A tyrosine, flanked by a histidine and close to a run of nonpolar side chains, stands out on the helical binding surface of the target, an ECF-subfamily RNA polymerase sigma-70 factor from Bacteroides.

Target sequence: MLPDDYYLVKQMQEHDSQLAFTHLYKKYGRAVYVLCYHYLYSAELAEDALQDIFFKIWDKRHTKDKNTPFRNFLFTIAKNHLLNILKSQHYHENVEDYVNHVIDDSSSDKEIKILKEKRLDDVQQAIRELSPQKRRVVEMKLYHNSTNQEVADKLAISVNTVKSLYTSALHDLRRILALLLFLI

The 65-residue starting minibinder: MLEELLSMSPEEREEFIAEYREFYREMAEFVIEQSKRGGMSDEDVRIFLFHLFSMPDVEEFFRRA

Folding the sequences together gives this model.
Amino acid sequence: MLPDDYYLVKQMQEHDSQLAFTHLYKKYGRAVYVLCYHYLYSAELAEDALQDIFFKIWDKRHTKDKNTPFRNFLFTIAKNHLLNILKSQHYHENVEDYVNHVIDDSSSDKEIKILKEKRLDDVQQAIRELSPQKRRVVEMKLYHNSTNQEVADKLAISVNTVKSLYTSALHDLRRILALLLFLI
Amino acid sequence: MLEELLSMSPEEREEFIAEYREFYREMAEFVIEQSKRGGMSDEDVRIFLFHLFSMPDVEEFFRRA
Repeated sequence: MLPDDYYLVKQMQEHDSQLAFTHLYKKYGRAVYVLCYHYLYSAELAEDALQDIFFKIWDKRHTKDKNTPFRNFLFTIAKNHLLNILKSQHYHENVEDYVNHVIDDSSSDKEIKILKEKRLDDVQQAIRELSPQKRRVVEMKLYHNSTNQEVADKLAISVNTVKSLYTSALHDLRRILALLLFLI
Repeated sequence: MLEELLSMSPEEREEFIAEYREFYREMAEFVIEQSKRGGMSDEDVRIFLFHLFSMPDVEEFFRRA
């Protein structure tokens, strides 16, 4: 039975407890590794990212607000680290450019390329299943790199309505993709 | 780490899969919440969520290994 996150973080913050840090690593390390592996498609890069993320957790342990759940602190550090890696790989600004980059990556295993193409098809199918207005907003923002204002102008709706539709569409896409992947 | 994951018993693997699916959902919801609060640029949100939506099922991780 692993101790509560709040207790472990408190020991790590107040007493510089390396034991508490090790418990957090044992609790979350496997999940963080798989997350990194899915973004990076390399066991070695995923291991490096895992180490870097937990080094940052230790290094920044005194900056965490006591009212912030540890998972939010972890997600912030992991998100920022993975985004930096992806940006350093010359990621393009829209979905179409990203797809071409992913497919053309000659360093990728052929099996990994096929898996990436299947996942892209699933995303495109999920976008097709959105309600018409949500789909148009998502397509403009993801495929055409449109700003909220440009979408608002094209669809003759307010910028606030575009933001609301986009946020709702992202929630819908998450649900559709979860059903396709996990039978929820 | 990879060897640890691949050495899991079927029971351990099933528990981990359930835990990872919950972790993944929490991560996705966190990113969406960050975008609402302005904590990430629209570009960063797009990049991150596209990767999250494009991720293979966690069961495929174990089947391929």

All structures and binding effects here are computed, not measured. Mutations are always in the binder, and each mutant is compared with the parent sequence, the best design up to that point.

## Mutant 1: positions 20 and 47

Tyrosine 20 to phenylalanine with isoleucine 47 to phenylalanine comes out level in the prediction. Without its hydroxyl, residue 20 loses target His38, while the larger Phe47 reaches beyond target Leu83 to Leu86, Lys87 and Tyr91. The effects may cancel, or both may be small. The parent sequence stays.

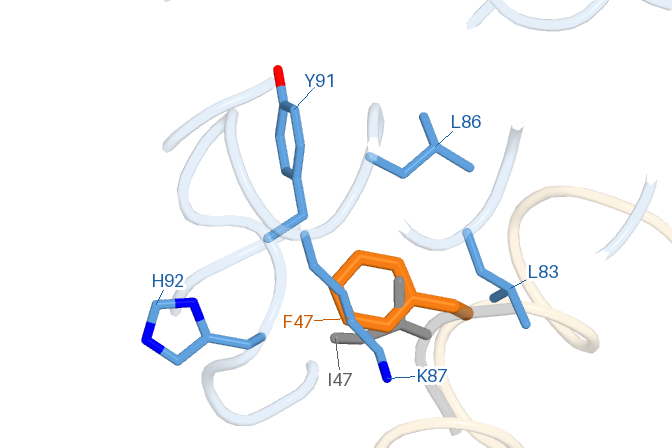
Isoleucine 47 to phenylalanine, with the old side chain gray, the new one orange, and target residues including Leu83, Leu86 and Tyr91 blue. In every panel, a dashed line is a polar contact in that particular model; only those that persist from model to model count as bonds in the text.

## Mutant 2: positions 54 and 55

Serine 54 to threonine with methionine 55 to alanine is computed to be favorable. Thr54 settles against target Arg119, and residue 55 trades a backbone hydrogen bond to that arginine for packing against target His38. The histidine also gains hydrogen bonds from binder Tyr20 and the Pro56 backbone, perhaps because a less bulky loop can approach it. Both mutations carry forward.

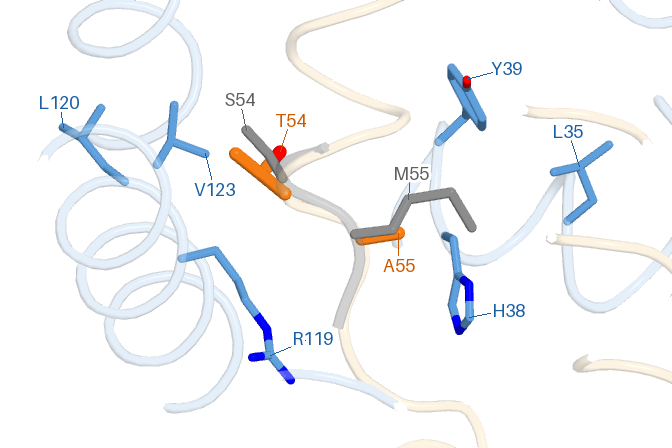
Serine 54 to threonine and methionine 55 to alanine, near target His38, Tyr39 and Arg119.

## Mutant 3: positions 48 and 50

Phenylalanine 48 to arginine with phenylalanine 50 to leucine comes out far behind in the prediction and is dropped. In the parent sequence, Phe48 lies against target Tyr39, Lys79 and Leu83, and Phe50 against target Val95, Tyr98 and Val99. The mutant cannot be placed reliably. A positive charge beside target Lys79 is a plausible but unconfirmed cause.

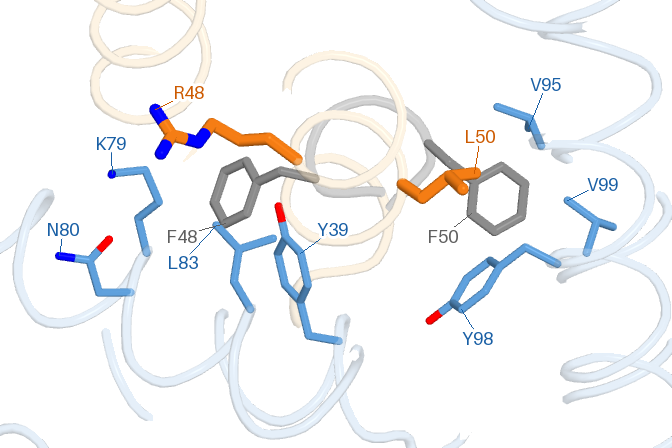
Phenylalanine 48 to arginine and phenylalanine 50 to leucine, overlaid on the parent pose near target Tyr39, Lys79 and Tyr98.

## Mutant 4: positions 26 and 45

The prediction is essentially unchanged by glutamate 26 to glutamine with valine 45 to serine. Gln26 replaces the salt bridge to target Arg71 with a hydrogen bond and still rests on target Phe75, so the charge appears dispensable. Residue 45 has little contact in either form. Neither mutation is kept.

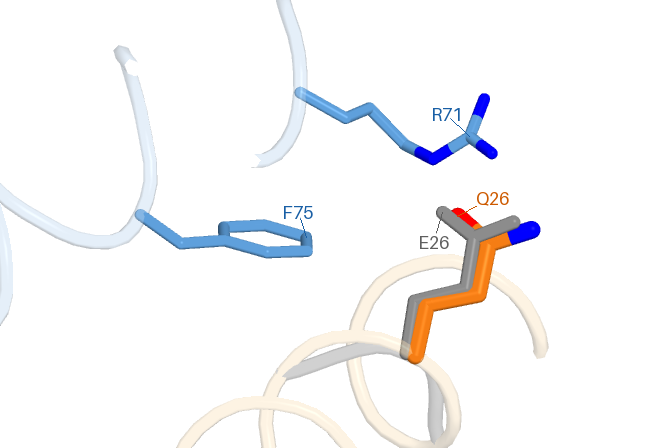
Glutamate 26 to glutamine beside target Arg71 and Phe75, with the old binder overlaid on the new pose.

## Mutant 5: positions 24, 27 and 47

Together, tyrosine 24 to alanine, methionine 27 to leucine and isoleucine 47 to leucine come out ahead in the prediction. Tyr24 only grazes the target, so it has little contact to lose. Leu27 keeps target Leu35 and Phe75 but leaves Lys79, and Leu47 keeps target Leu83 and Leu86. The binder shifts, but the contacts offer no clear explanation for the gain. All three enter the parent sequence.

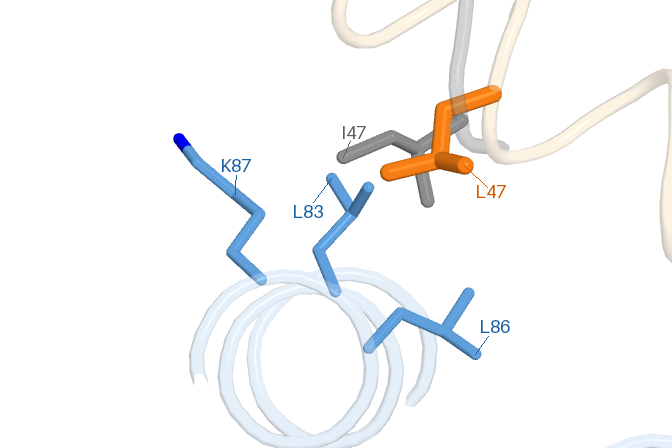
Isoleucine 47 to leucine in the new pose, beside target Leu83, Leu86 and Lys87.

## Mutant 6: positions 23, 27 and 30

Phenylalanine 23 to methionine, leucine 27 to tryptophan and phenylalanine 30 to leucine are computed to be strongly unfavorable as a set. Residue 23 loses target Leu35, Leu74 and Phe75, and residue 30 loses target Phe75 and Thr76. Trp27 finds no new partners despite its size. Disrupting the aromatic cluster around target Phe75 probably accounts for the decline, and the parent sequence stands.

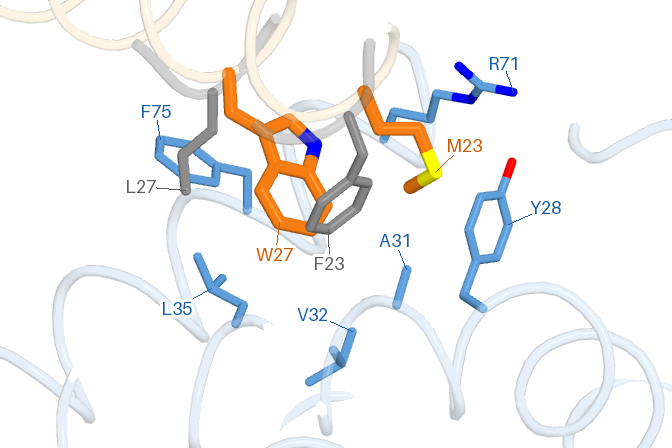
Phenylalanine 23 to methionine and leucine 27 to tryptophan in the new pose, near target Ala31, Leu35 and Phe75.

## Mutant 7: positions 30, 48 and 60

With phenylalanine 30 to leucine, phenylalanine 48 to threonine and glutamate 60 to proline, the design falls far behind in the prediction and is set aside. No reliable pose emerges. The mutations remove the rings that cover target Phe75 and Tyr39 and put a proline in the binder's fourth helix, and any of these could contribute.

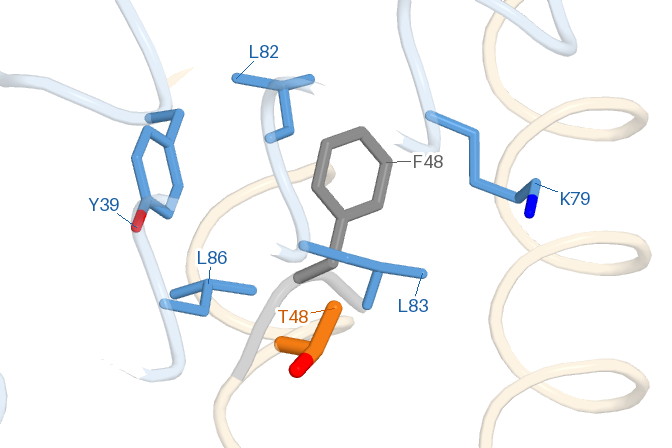
Phenylalanine 48 to threonine, with target Tyr39, Lys79, Leu82 and Leu83.

## Mutant 8: positions 16 and 50

Phenylalanine 16 to aspartate with phenylalanine 50 to methionine is computed to be highly unfavorable. Asp16 forms a salt bridge with target Arg30 but gives up Ala31 and Val34, while residue 50 moves from target Arg174 to Val95 and Tyr98. Binder Phe48 also loses its backbone hydrogen bond to target Tyr39. An ion pair seems a poor substitute for nonpolar packing here, and neither mutation is retained.

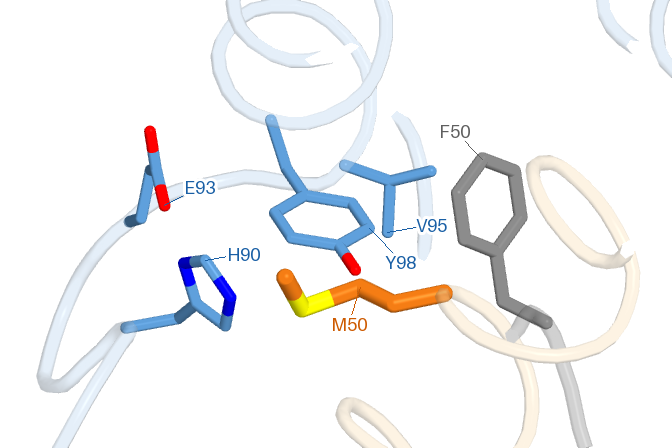
Phenylalanine 50 to methionine in the new pose, near target Val95 and Tyr98.

## Mutant 9: positions 39 and 45

Glycine 39 to leucine with valine 45 to alanine comes out ahead in the prediction. Neither position holds a steady contact before or after, although the pose shifts and binder Phe30 gains target Lys79. The benefit may be indirect, since alanine suits a helix better than valine and replacing glycine restricts a loop. This mutant becomes the parent sequence.

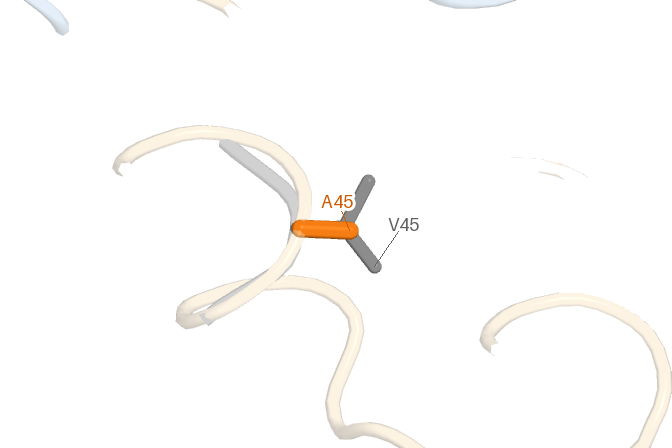
Valine 45 to alanine in the new pose, with no target residue close enough to draw.

## Mutant 10: positions 27 and 48

Leucine 27 to proline with phenylalanine 48 to aspartate lands far behind in the prediction and is discarded. The binder adopts a different pose, in which Asp48 pairs with target Lys79 and abandons Tyr39, Leu82 and Leu83. Pro27 loses target Leu35 and may distort the binder's second helix. Again, a new salt bridge does not appear to repay lost packing.

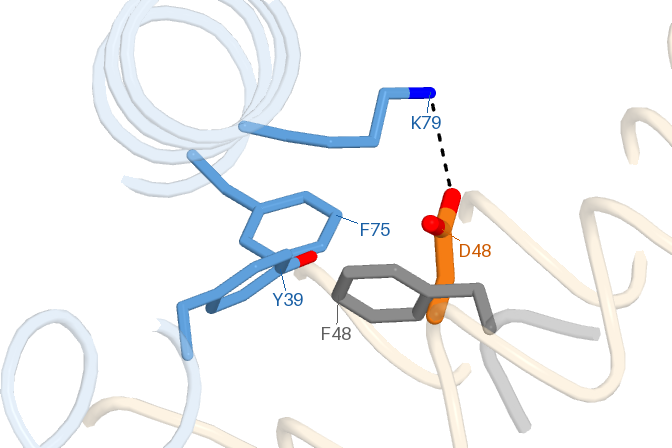
Phenylalanine 48 to aspartate in the new pose, with target Tyr39, Phe75 and Lys79.

## Mutant 11: positions 47 and 50

Leucine 47 to isoleucine with phenylalanine 50 to glycine is computed to be neutral, so the parent sequence remains. Residue 47 loosens its hold on target Leu83 and Leu86, and residue 50 only skims the target in either form. That ring looks expendable in this parent, which points tentatively to position 48 as the problem in mutant 3.

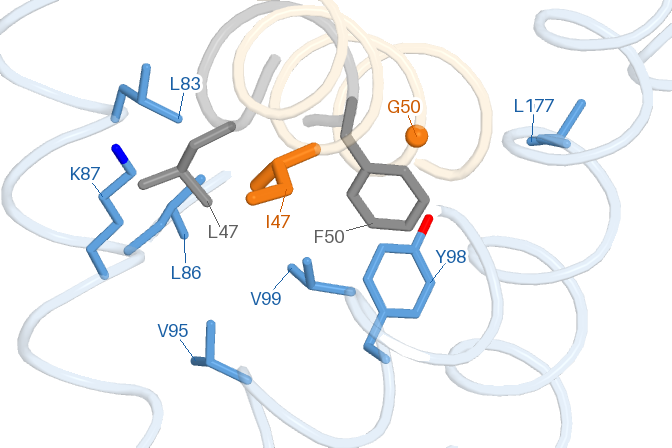
Leucine 47 to isoleucine and phenylalanine 50 to glycine, near target Leu83, Leu86 and Tyr98.

## Mutant 12: positions 27, 44 and 51

The prediction puts the combination of leucine 27 to alanine, aspartate 44 to leucine and histidine 51 to asparagine far behind. Ala27 no longer reaches target Leu35, and Leu44 cannot form the salt bridge to target Lys87. Asn51 keeps target Tyr39 and hydrogen-bonds to Tyr98, but loses Leu86. The separate costs are unknown, and none of the mutations is kept.

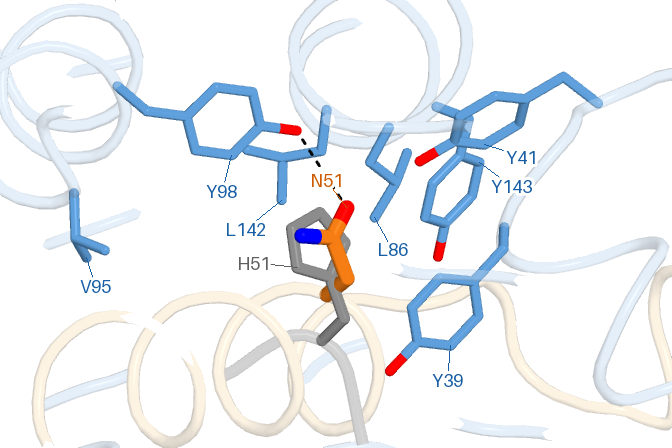
Histidine 51 to asparagine among target Tyr39, Leu86 and Tyr98.

## Mutant 13: positions 16 and 48

Phenylalanine 16 to valine with phenylalanine 48 to histidine is computed to be strongly unfavorable and is dropped. Val16 touches target Arg30 but falls short of Ala31 and Val34. His48 hydrogen-bonds to target Tyr39 yet loses Leu82, and binder Leu52 loses its backbone hydrogen bond to that tyrosine. Size and nonpolar character may both matter at these sites.

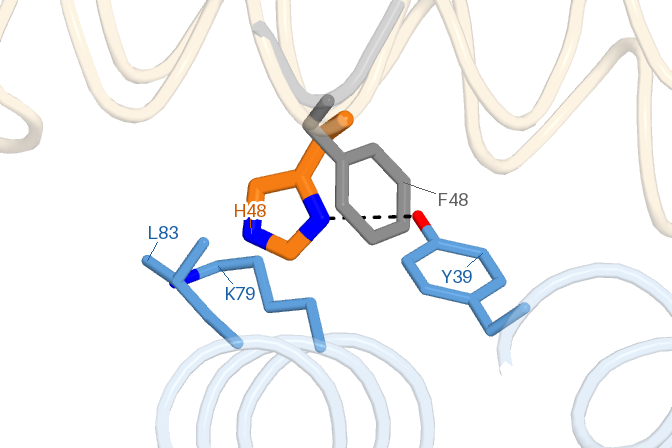
Phenylalanine 48 to histidine in the new pose, beside target Tyr39, Lys79 and Leu83.

## Mutant 14: positions 49 and 53

Leucine 49 to lysine with phenylalanine 53 to glutamine comes out behind in the prediction. Residue 49 has no lasting partner either way, but Gln53 gives up the ring's contact with target Leu115, and binder Leu47 slips off target Leu83. This stretch of the binder may prefer nonpolar side chains. The parent sequence is unchanged.

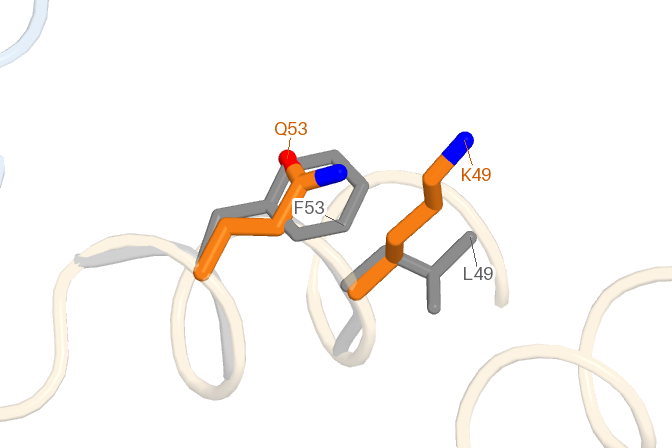
Leucine 49 to lysine and phenylalanine 53 to glutamine in the new pose, with no target residue near enough to show.

## Mutant 15: positions 57 and 61

Aspartate 57 to glutamate with phenylalanine 61 to valine is computed to be unfavorable and is not adopted. Either acid at position 57 merely brushes target His38. The likelier cause is Val61, which seems too short to replace the ring's packing against target Tyr33 and Tyr37.

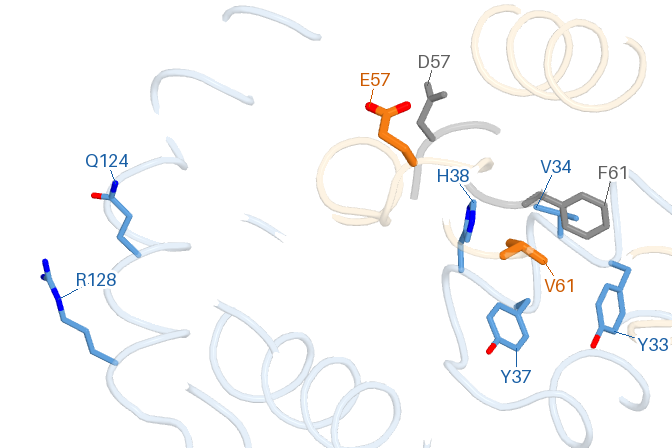
Aspartate 57 to glutamate and phenylalanine 61 to valine, near target Tyr33, Tyr37 and His38.

## Mutant 16: positions 20, 32 and 51

Tyrosine 20 to valine, isoleucine 32 to valine and histidine 51 to phenylalanine leave the design behind in the prediction. Phe51 keeps target Tyr39 and Leu86, and residue 32 makes no steady contact. Val20 retains target Ala31 but loses Val34, Leu35 and His38. Since mutant 1 tolerates phenylalanine here, the ring probably matters more than the hydroxyl. The parent sequence holds.

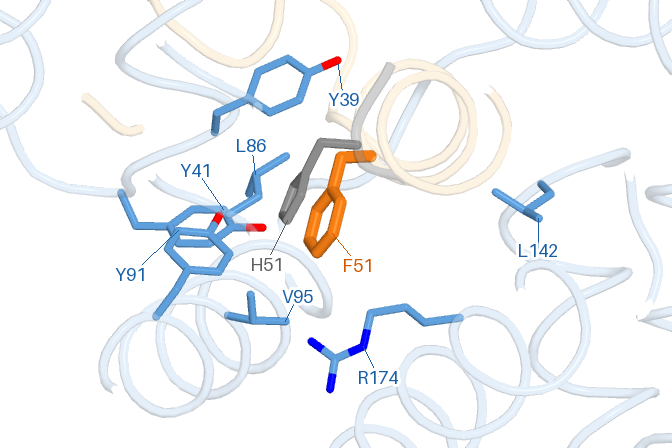
Histidine 51 to phenylalanine, with target Tyr39, Leu86 and Tyr91.

## The final design and what the target favors

Mutant 9 is the best design overall and comes out far ahead of the start in the prediction. It carries Ala24, Leu27, Leu39, Ala45, Leu47, Thr54 and Ala55, and its interface is modelled with confidence.

Final sequence: MLEELLSMSPEEREEFIAEYREFARELAEFVIEQSKRGLMSDEDARLFLFHLFTAPDVEEFFRRA

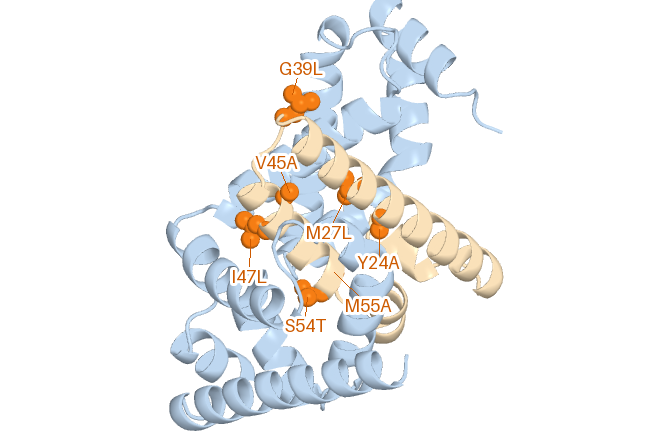
The final complex, with the target pale blue, the binder pale orange and side chains that differ from the start as orange spheres.

The predictions favor large nonpolar side chains laid along the target's helices, though every mutant combines changes and individual roles are therefore inferred. Binder Phe48 fits among target Tyr39, Lys79, Leu82 and Leu83, and every mutant replacing it falls far behind. Binder Phe23 and Phe30, with leucine at 27, surround target Phe75. Rings at binder positions 16, 20 and 61 cover the target helix from Arg30 to His38.

At the edges, the favored design has Asp44 paired with target Lys87, His51 against target Tyr39 and Leu86, Phe53 on target Leu115, and a small Ala55 beside target His38. Binder positions 26, 45, 47 and 50 appear more tolerant. The predictions argue against shrinking the central rings, exchanging them for charged or polar groups even when a salt bridge or hydrogen bond results, and probably placing proline within the helices.